# Mutations in an antibody Fv directed at a MazEF toxin

The target is the mRNA-degrading endonuclease that forms the toxin component of a Pseudonocardia MazEF toxin-antitoxin module.

Target sequence: MSEIRRGDIRRYEPVLARPGQSLYRVVVSPDAFNQSASPIVLGLHVVDHDPGGLLAVQTGSGGWALIPSIEGVHKRRLGEIVGRLTAEEREAVDRALKAVLDLD

Starting Fv, numbered sequentially along each chain: VH: QVQLVQSGAEVKKPGASVKVSCRASGYTFTDYIIHWVRQAPGQGLEWMGWSNPDSGKTNYTQKFQGRVTLTTDTSINTAYMELSRLRPDDTAVYYCARIPRFEFLLPYLDPWGQGTLVTVSS VL: QSVLTQPPSASGSPGQSVTISCTGTSNYDLGLYVVSWYQHHPGKAPKLMIYENRRRPSGVPDRFSGSKSGNTASLTVSGLQAEDEADYYCNSRASGNRVVFGGGTKLTVL

In silico complex, binder last:
Amino acid sequence: MSEIRRGDIRRYEPVLARPGQSLYRVVVSPDAFNQSASPIVLGLHVVDHDPGGLLAVQTGSGGWALIPSIEGVHKRRLGEIVGRLTAEEREAVDRALKAVLDLD
Amino acid sequence: QVQLVQSGAEVKKPGASVKVSCRASGYTFTDYIIHWVRQAPGQGLEWMGWSNPDSGKTNYTQKFQGRVTLTTDTSINTAYMELSRLRPDDTAVYYCARIPRFEFLLPYLDPWGQGTLVTVSS
Amino acid sequence: QSVLTQPPSASGSPGQSVTISCTGTSNYDLGLYVVSWYQHHPGKAPKLMIYENRRRPSGVPDRFSGSKSGNTASLTVSGLQAEDEADYYCNSRASGNRVVFGGGTKLTVL
Repeated sequence: MSEIRRGDIRRYEPVLARPGQSLYRVVVSPDAFNQSASPIVLGLHVVDHDPGGLLAVQTGSGGWALIPSIEGVHKRRLGEIVGRLTAEEREAVDRALKAVLDLD
Repeated sequence: QVQLVQSGAEVKKPGASVKVSCRASGYTFTDYIIHWVRQAPGQGLEWMGWSNPDSGKTNYTQKFQGRVTLTTDTSINTAYMELSRLRPDDTAVYYCARIPRFEFLLPYLDPWGQGTLVTVSS
Repeated sequence: QSVLTQPPSASGSPGQSVTISCTGTSNYDLGLYVVSWYQHHPGKAPKLMIYENRRRPSGVPDRFSGSKSGNTASLTVSGLQAEDEADYYCNSRASGNRVVFGGGTKLTVL
């Protein structure tokens, strides 16, 4: 498996499969964290539909990164890279995360 | 058994339009995205676009901008590809194929329809 | 011109192995995407042989294998049989939520 980097969109292997569950995560943690000994990275769900408003950022593949879905994602659950955010999309995700988390 | 069955061959004059149908059976139609791919004589496979029966959304290559319309009718589990202002170089076999909606980032098309030959000649 | 480059032809004798490459052009990093492979016999619909770089659909024999390293994906057909004579296309995604095919490789069984 290739090295996990910020902005990667990767296949996700859930512990328990559920109907409608997102099978993709975009990595939003910094690379110093991603490439550390931690078993976890921070990711957002990527879904096939726009939930509306400021809750999602569209990716170049037509999927949407769900901003409120930020979670710890175990590295062993991440599979093949299936895409990566462009620089513009990463900036949009960063702005949306700051807004949702009320950060300066 | 999962099937995509396409409408029959068409012969058209330049400037006309063609509408190819792709009827799905054996699966939940709205769980899959329908893609359209063509092959002109002596050429490779050329992706045209996709339609999502669940959302009604579409996407297609810039080459066909303004000429292609992709639609679906969920009441009869059928996808349509309409190509307007036909030219002789639109002569090709047109295929539909599907991808699971929940695996939308994986470009794997299975199954394919049998293909529809569209011939454009004076 | 596709952003995925394949050799136009490949050949091998029955029982041998053949590898078909698929390489991203200078403006396309295949390392960021997954690859699928299709077999196309003239007059039939294309058939999915490999998806997600190396996975085989049910019903595809294990003598078909796929891999990807950096900007190059490969389809390997071992134990060549006469029925393997066909065109083979790699396929991936491109920017703007598009799908692209390589130019195709005609595989001849000698």

All structures and binding outcomes here are computed predictions, and none has been tested by experiment.

1. The first mutation is F to A at position 102 of the heavy chain, in CDR-H3, where the phenyl ring rests against target G20. With alanine, the Fv may well bind more avidly in the model, and this mutant becomes the parent sequence. A102 only grazes target L23 and Y24, while heavy L105 gains contact with target G62. Removing the ring perhaps lets the rest of the loop settle more closely.

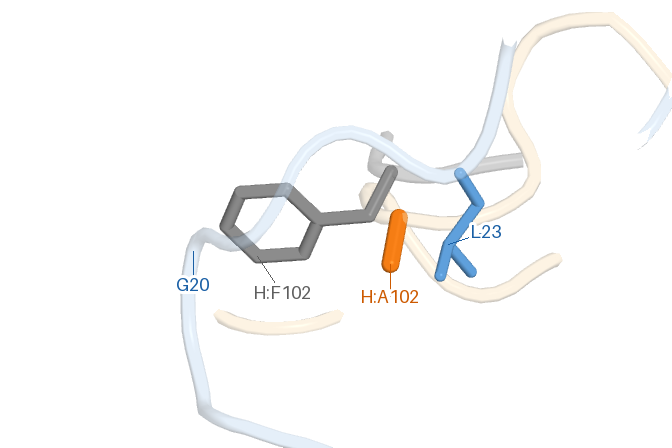
Heavy F to A at position 102 beside target G20 and L23, with the old side chain gray, the new one orange and target residues blue. Throughout, dashed lines are the polar contacts of just the one model drawn; the text counts only contacts that most of the models share.

2. Heavy E103, which forms a salt bridge with target R11 and a backbone hydrogen bond to Y24, changes from E to W. Checked computationally, this looks like a large step down, and the parent sequence stands. The mutant cannot be placed reliably on the target. Tryptophan removes the charge that complements R11 and adds considerable bulk, and either could be responsible.

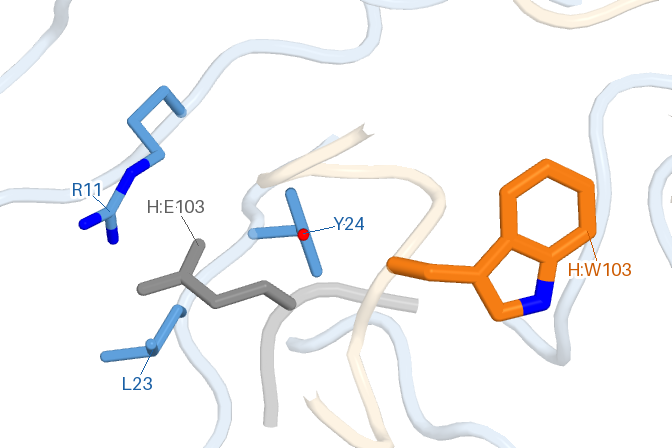
Heavy E to W at position 103, overlaid on the parent pose, with target R11, L23 and Y24.

3. In CDR-L2, the mutation is R to K at light position 55, where arginine pairs with target E13. The predicted interface is likely about as good as that of the parent sequence, which is retained. Lysine loses the salt bridge and lies near the similarly charged target R11, so the pairing with E13 appears to contribute little.

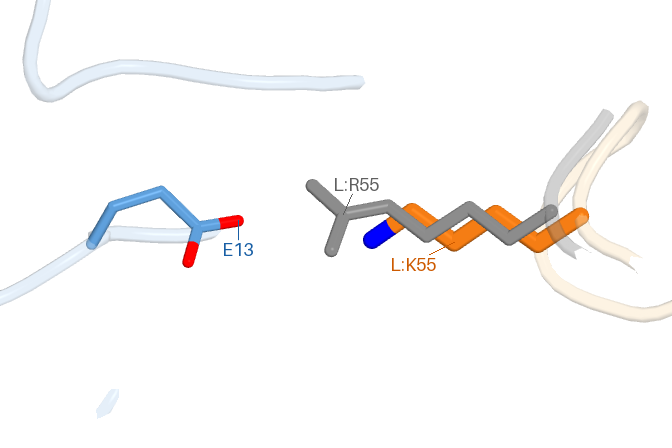
Light R to K at position 55, with target E13.

4. Light N97, in CDR-L3, only brushes target S61 and G62, and changes from N to E. In the modelled complex this mutant binds more favorably, and it becomes the parent sequence. E97 lies against target G62 and hydrogen bonds to the backbone of G63. Glycines leave the main chain accessible, and the longer glutamate probably reaches a backbone partner that asparagine misses.

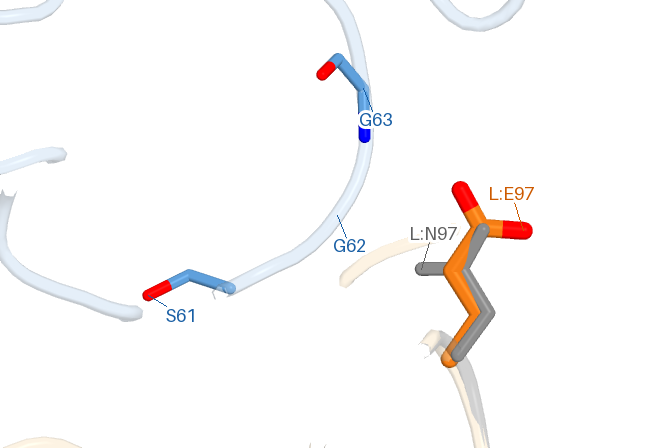
Light N to E at position 97, with target S61, G62 and G63.

5. Two heavy mutations are combined, E to W at position 103 and L to V at position 106. E103 engages target R11, L23 and Y24, while L106 leans on R11 and Y24. The Fv is predicted to bind far less avidly, and neither change is kept. No dependable pose emerges. Since tryptophan alone had the same effect, the result says little about valine.

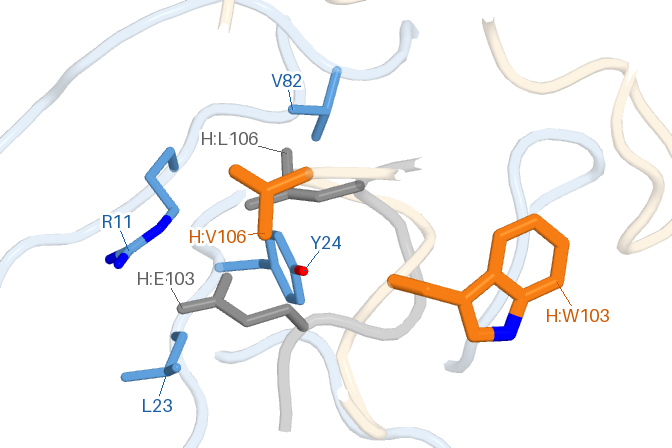
Heavy E to W at position 103 and L to V at position 106, overlaid on the parent pose, with target R11, L23, Y24 and V82.

6. The mutation is L to W at heavy position 105. Leucine fits among target Y24, G62 and V82 and makes a backbone hydrogen bond to Y24. In silico this is a severe downgrade, so leucine stays. The model finds no trustworthy binding arrangement, plausibly because the indole is too large for the space between these residues.

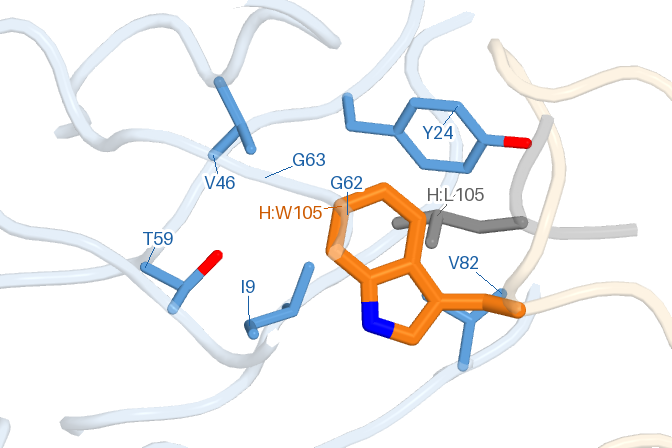
Heavy L to W at position 105, with target I9, Y24, V46, T59, G62, G63 and V82.

7. E to W at heavy position 103 is tested alone on the current parent sequence, where glutamate contacts target R11, L23 and Y24. The predicted interface is likely far poorer, and the mutant is discarded. Its placement is again uncertain, suggesting that the added grip of light E97 cannot offset the disruption in CDR-H3.

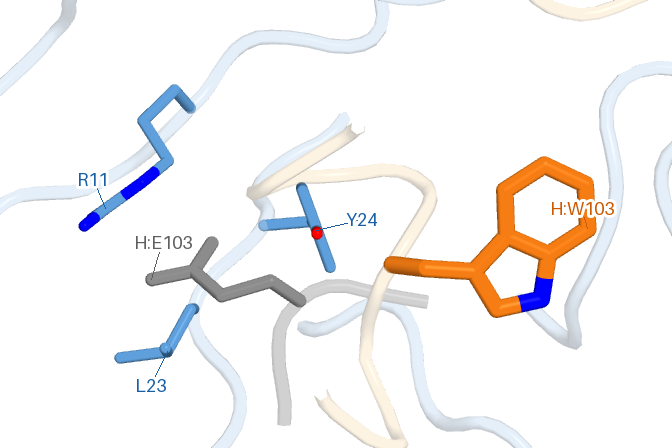
Heavy E to W at position 103, superimposed on the parent pose, with target R11, L23 and Y24.

8. Light R93, in CDR-L3, hydrogen bonds to the backbone of target S61 and V82, and changes from R to S. The modelled mutant binds less favorably than the parent sequence and is set aside. Serine makes no consistent contact. Heavy N52 gains a hydrogen bond to target D48, but heavy E103 loses contact with L23 and light E52 with E80. Arginine's length and multiple donors probably let it span two stretches of backbone that serine cannot reach.

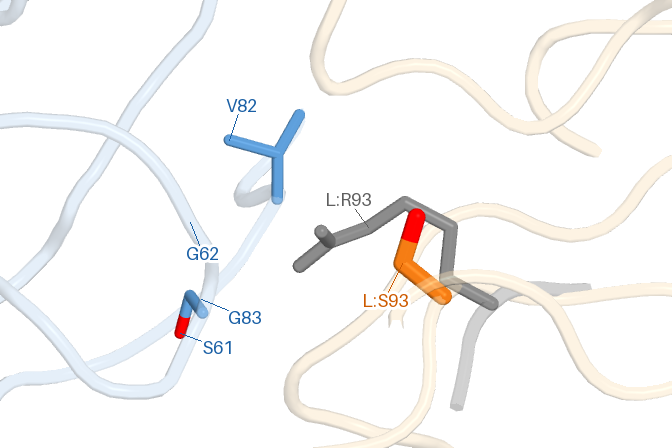
Light R to S at position 93, with target S61, G62, V82 and G83.

9. This mutant pairs A to D at heavy position 102 with Y to F at light position 33. In the parent sequence, A102 sits against target L23, and Y33 is at the fringe of target I81 and V82. The pair may well weaken predicted binding greatly, and both changes are dropped. No reliable pose is obtained. A carboxylate beside the nonpolar L23 could be costly, but its effect cannot be separated from the loss of the tyrosine hydroxyl.

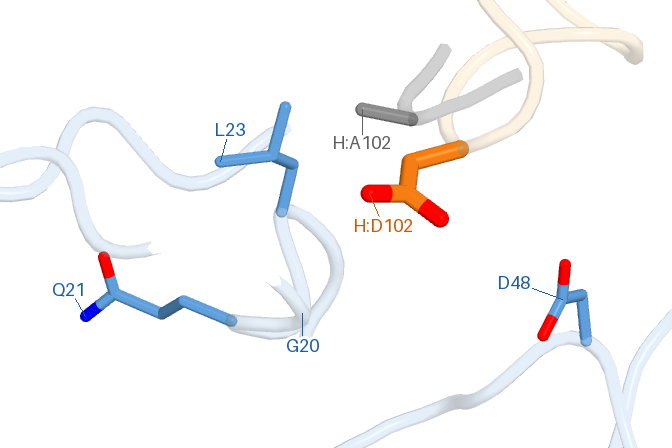
Heavy A to D at position 102, overlaid on the parent pose, with target G20, Q21, L23 and D48.

10. The heavy chain receives R to N at position 101 and E to F at position 103. R101 has only marginal contact with target D48, whereas E103 engages R11, L23 and Y24. The computed result is a steep decline, leaving the parent sequence unchanged. The complex has no well-defined pose. This resembles the other mutants with an aromatic residue at position 103, although N101 may share responsibility.

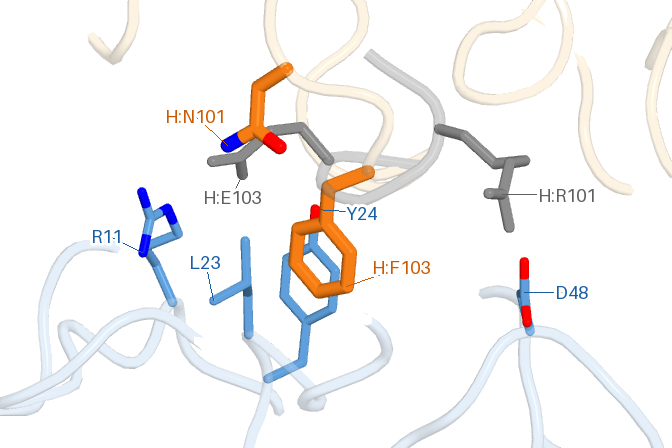
Heavy R to N at position 101 and E to F at position 103, overlaid on the parent pose, with target R11, L23, Y24 and D48.

11. Heavy L105, which contacts target Y24, G62 and V82, changes from L to F. The predicted interface is likely worse than that of the parent sequence, so leucine is retained. Phenylalanine additionally reaches target I9, V46 and S61, and heavy R101 gains a salt bridge with D48. However, heavy positions 103, 104 and 105 all lose their backbone hydrogen bonds to Y24. The ring seems to win its extra contacts by displacing the loop.

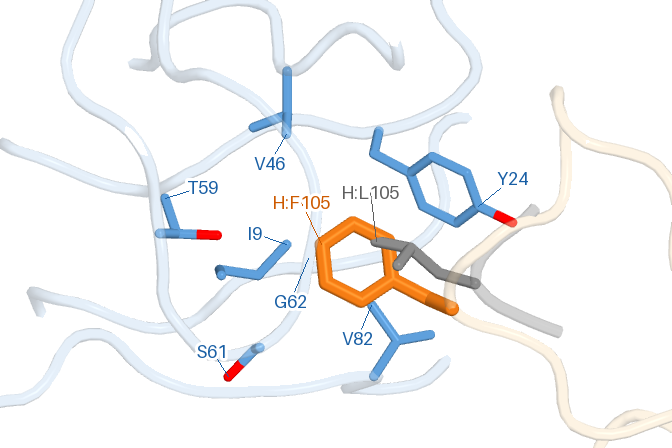
Heavy L to F at position 105, with target I9, Y24, V46, T59, S61, G62 and V82.

12. L to V at heavy position 106 is combined with R to K at light position 55. L106 rests on target R11 and Y24, and R55 pairs with target E13. In the modelled complex the mutant binds more favorably, and both mutations enter the parent sequence. V106 keeps only the Y24 contact, and K55 gives up E13 and lies near R11. Heavy R101 forms a salt bridge with target D48, while heavy E103 loses its contact with L23 and heavy F104 its backbone hydrogen bond to Y24. The new bridge may help, but the contacts do not clearly explain the gain. Lysine alone was neutral on an earlier parent, which hints at valine without isolating it.

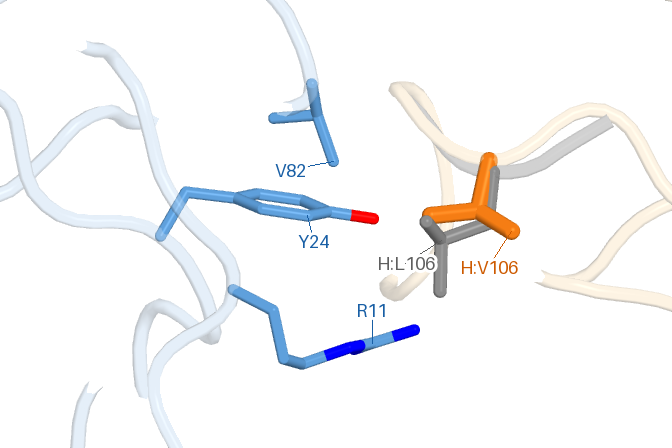
Heavy L to V at position 106, with target R11, Y24 and V82.

13. Light E52, in CDR-L2, forms a salt bridge with target R11 and touches E80, and changes from E to R. The Fv is expected to bind much as before, and the parent sequence is kept. R52 now pairs with target E80 while lying against the positive R11, and light N53 and R54 lose their bonds to E80. With both charges on offer from the target, the reversal apparently trades one set of interactions for another of similar worth.

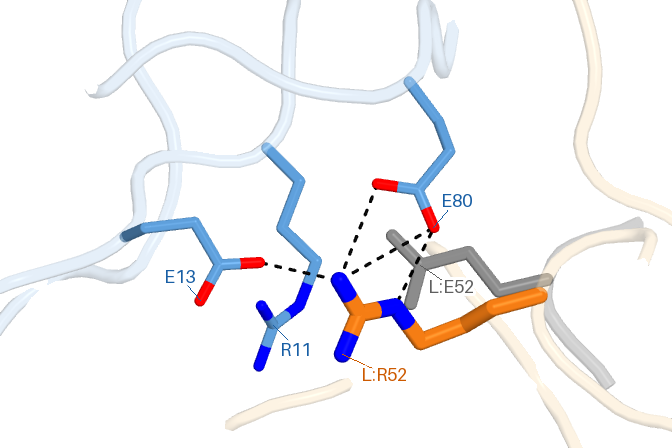
Light E to R at position 52, with target R11, E13 and E80.

14. E to W at heavy position 103 is made in the parent sequence that now carries heavy V106. Here glutamate pairs with target R11 and hydrogen bonds to Y24. Assessed in silico, this is a major loss, and glutamate remains. Once more the Fv cannot be positioned with confidence, so shortening the side chain at position 106 does not seem to make tryptophan tolerable.

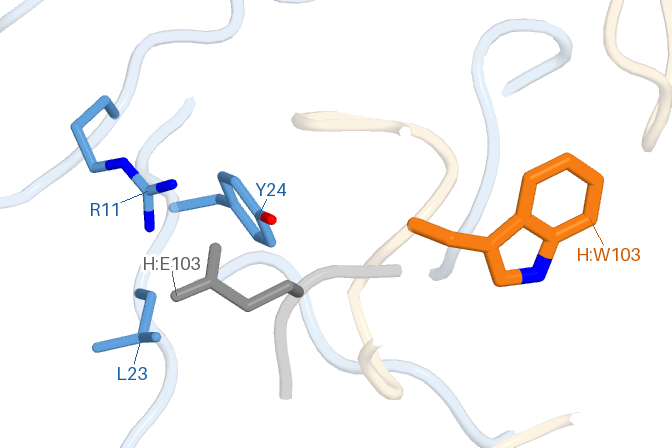
Heavy E to W at position 103, laid over the parent pose, with target R11, L23 and Y24.

15. The mutation is R to M at heavy position 101, where arginine forms a salt bridge with target D48. The predicted interface is likely inferior to that of the parent sequence, and the mutant is not adopted. Methionine scarcely meets D48, and light R93 loses its packing against target S61. Heavy A102 and V106 gain contacts with target Y24 and V82, respectively, but these apparently do not repay the lost charge pair.

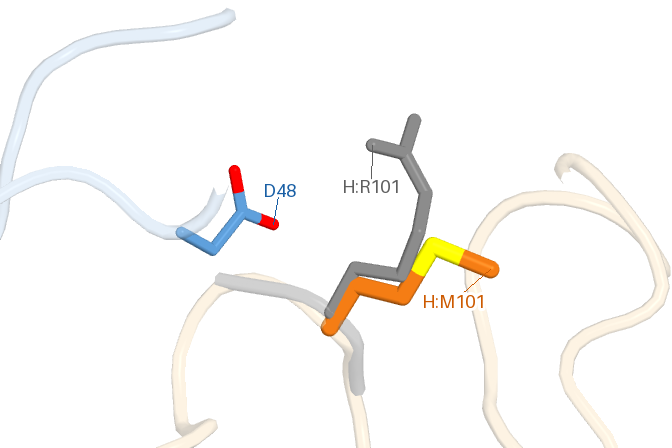
Heavy R to M at position 101, with target D48.

16. Heavy L105, set among target Y24, G62 and V82, changes from L to I. The modelled mutant binds far less favorably, and the parent sequence stands. Isoleucine touches the same residues but lacks the backbone hydrogen bond to Y24, which heavy V106 now makes. Light E52 and N53 also lose contact with target E80. Branching near the main chain may shift the loop, though the contacts only partly account for so large a penalty.

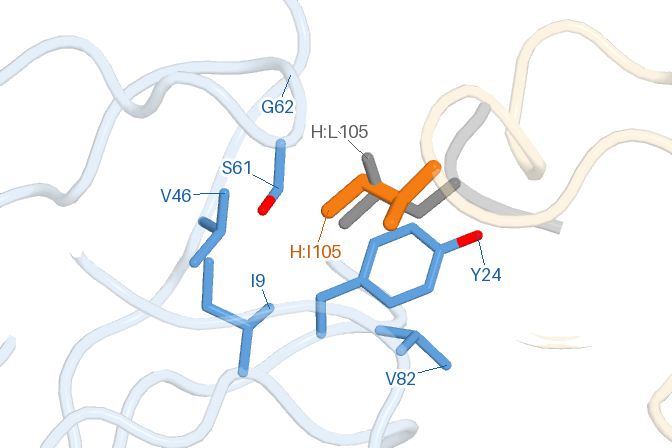
Heavy L to I at position 105, with target I9, Y24, V46, S61, G62 and V82.

The best design is mutant 12. It carries F to A at position 102 and L to V at position 106 in the heavy chain, and R to K at position 55 and N to E at position 97 in the light chain. It is predicted to bind far better than the starting Fv, with moderate confidence in the interface.

Final sequence: VH: QVQLVQSGAEVKKPGASVKVSCRASGYTFTDYIIHWVRQAPGQGLEWMGWSNPDSGKTNYTQKFQGRVTLTTDTSINTAYMELSRLRPDDTAVYYCARIPRAEFLVPYLDPWGQGTLVTVSS VL: QSVLTQPPSASGSPGQSVTISCTGTSNYDLGLYVVSWYQHHPGKAPKLMIYENRKRPSGVPDRFSGSKSGNTASLTVSGLQAEDEADYYCNSRASGERVVFGGGTKLTVL

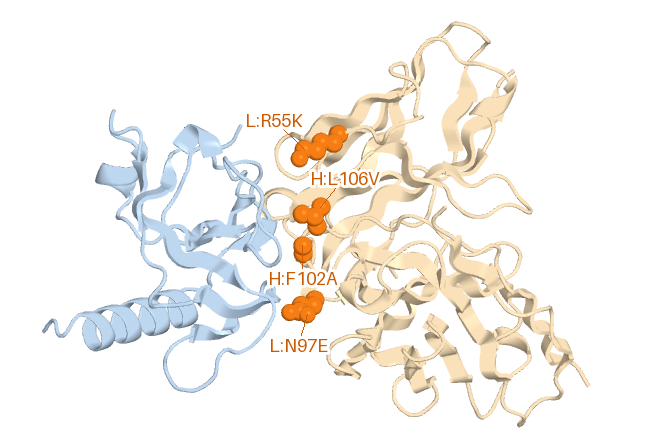
The final complex, with the target pale blue, the Fv pale orange and side chains that differ from the start as orange spheres.

The predictions favor a CDR-H3 fitted closely around target Y24, with heavy E103 opposite target R11 and heavy R101 opposite D48. Heavy F104, never mutated, covers target Y24, V46 to D48, and G63. Heavy 105 does best as leucine, which fits against target Y24, G62 and V82 while keeping its backbone hydrogen bond. Alanine is preferred to phenylalanine at heavy 102, and valine is at least accommodated at heavy 106.

In the light chain, the models favor long polar side chains that reach the target backbone, R93 to S61 and V82, and E97 to G63. Light L32 and G96 add untested main-chain bonds to target G83 and G60. CDR-L2 appears more permissive, accepting either charge at position 52 and either basic residue at position 55.

The predictions argue against aromatic residues at heavy 103, bulkier or beta-branched residues at heavy 105, removing the charge at heavy 101, and shortening light R93. Additional contacts appear to be a poor exchange when they disturb the seating of CDR-H3 on target Y24.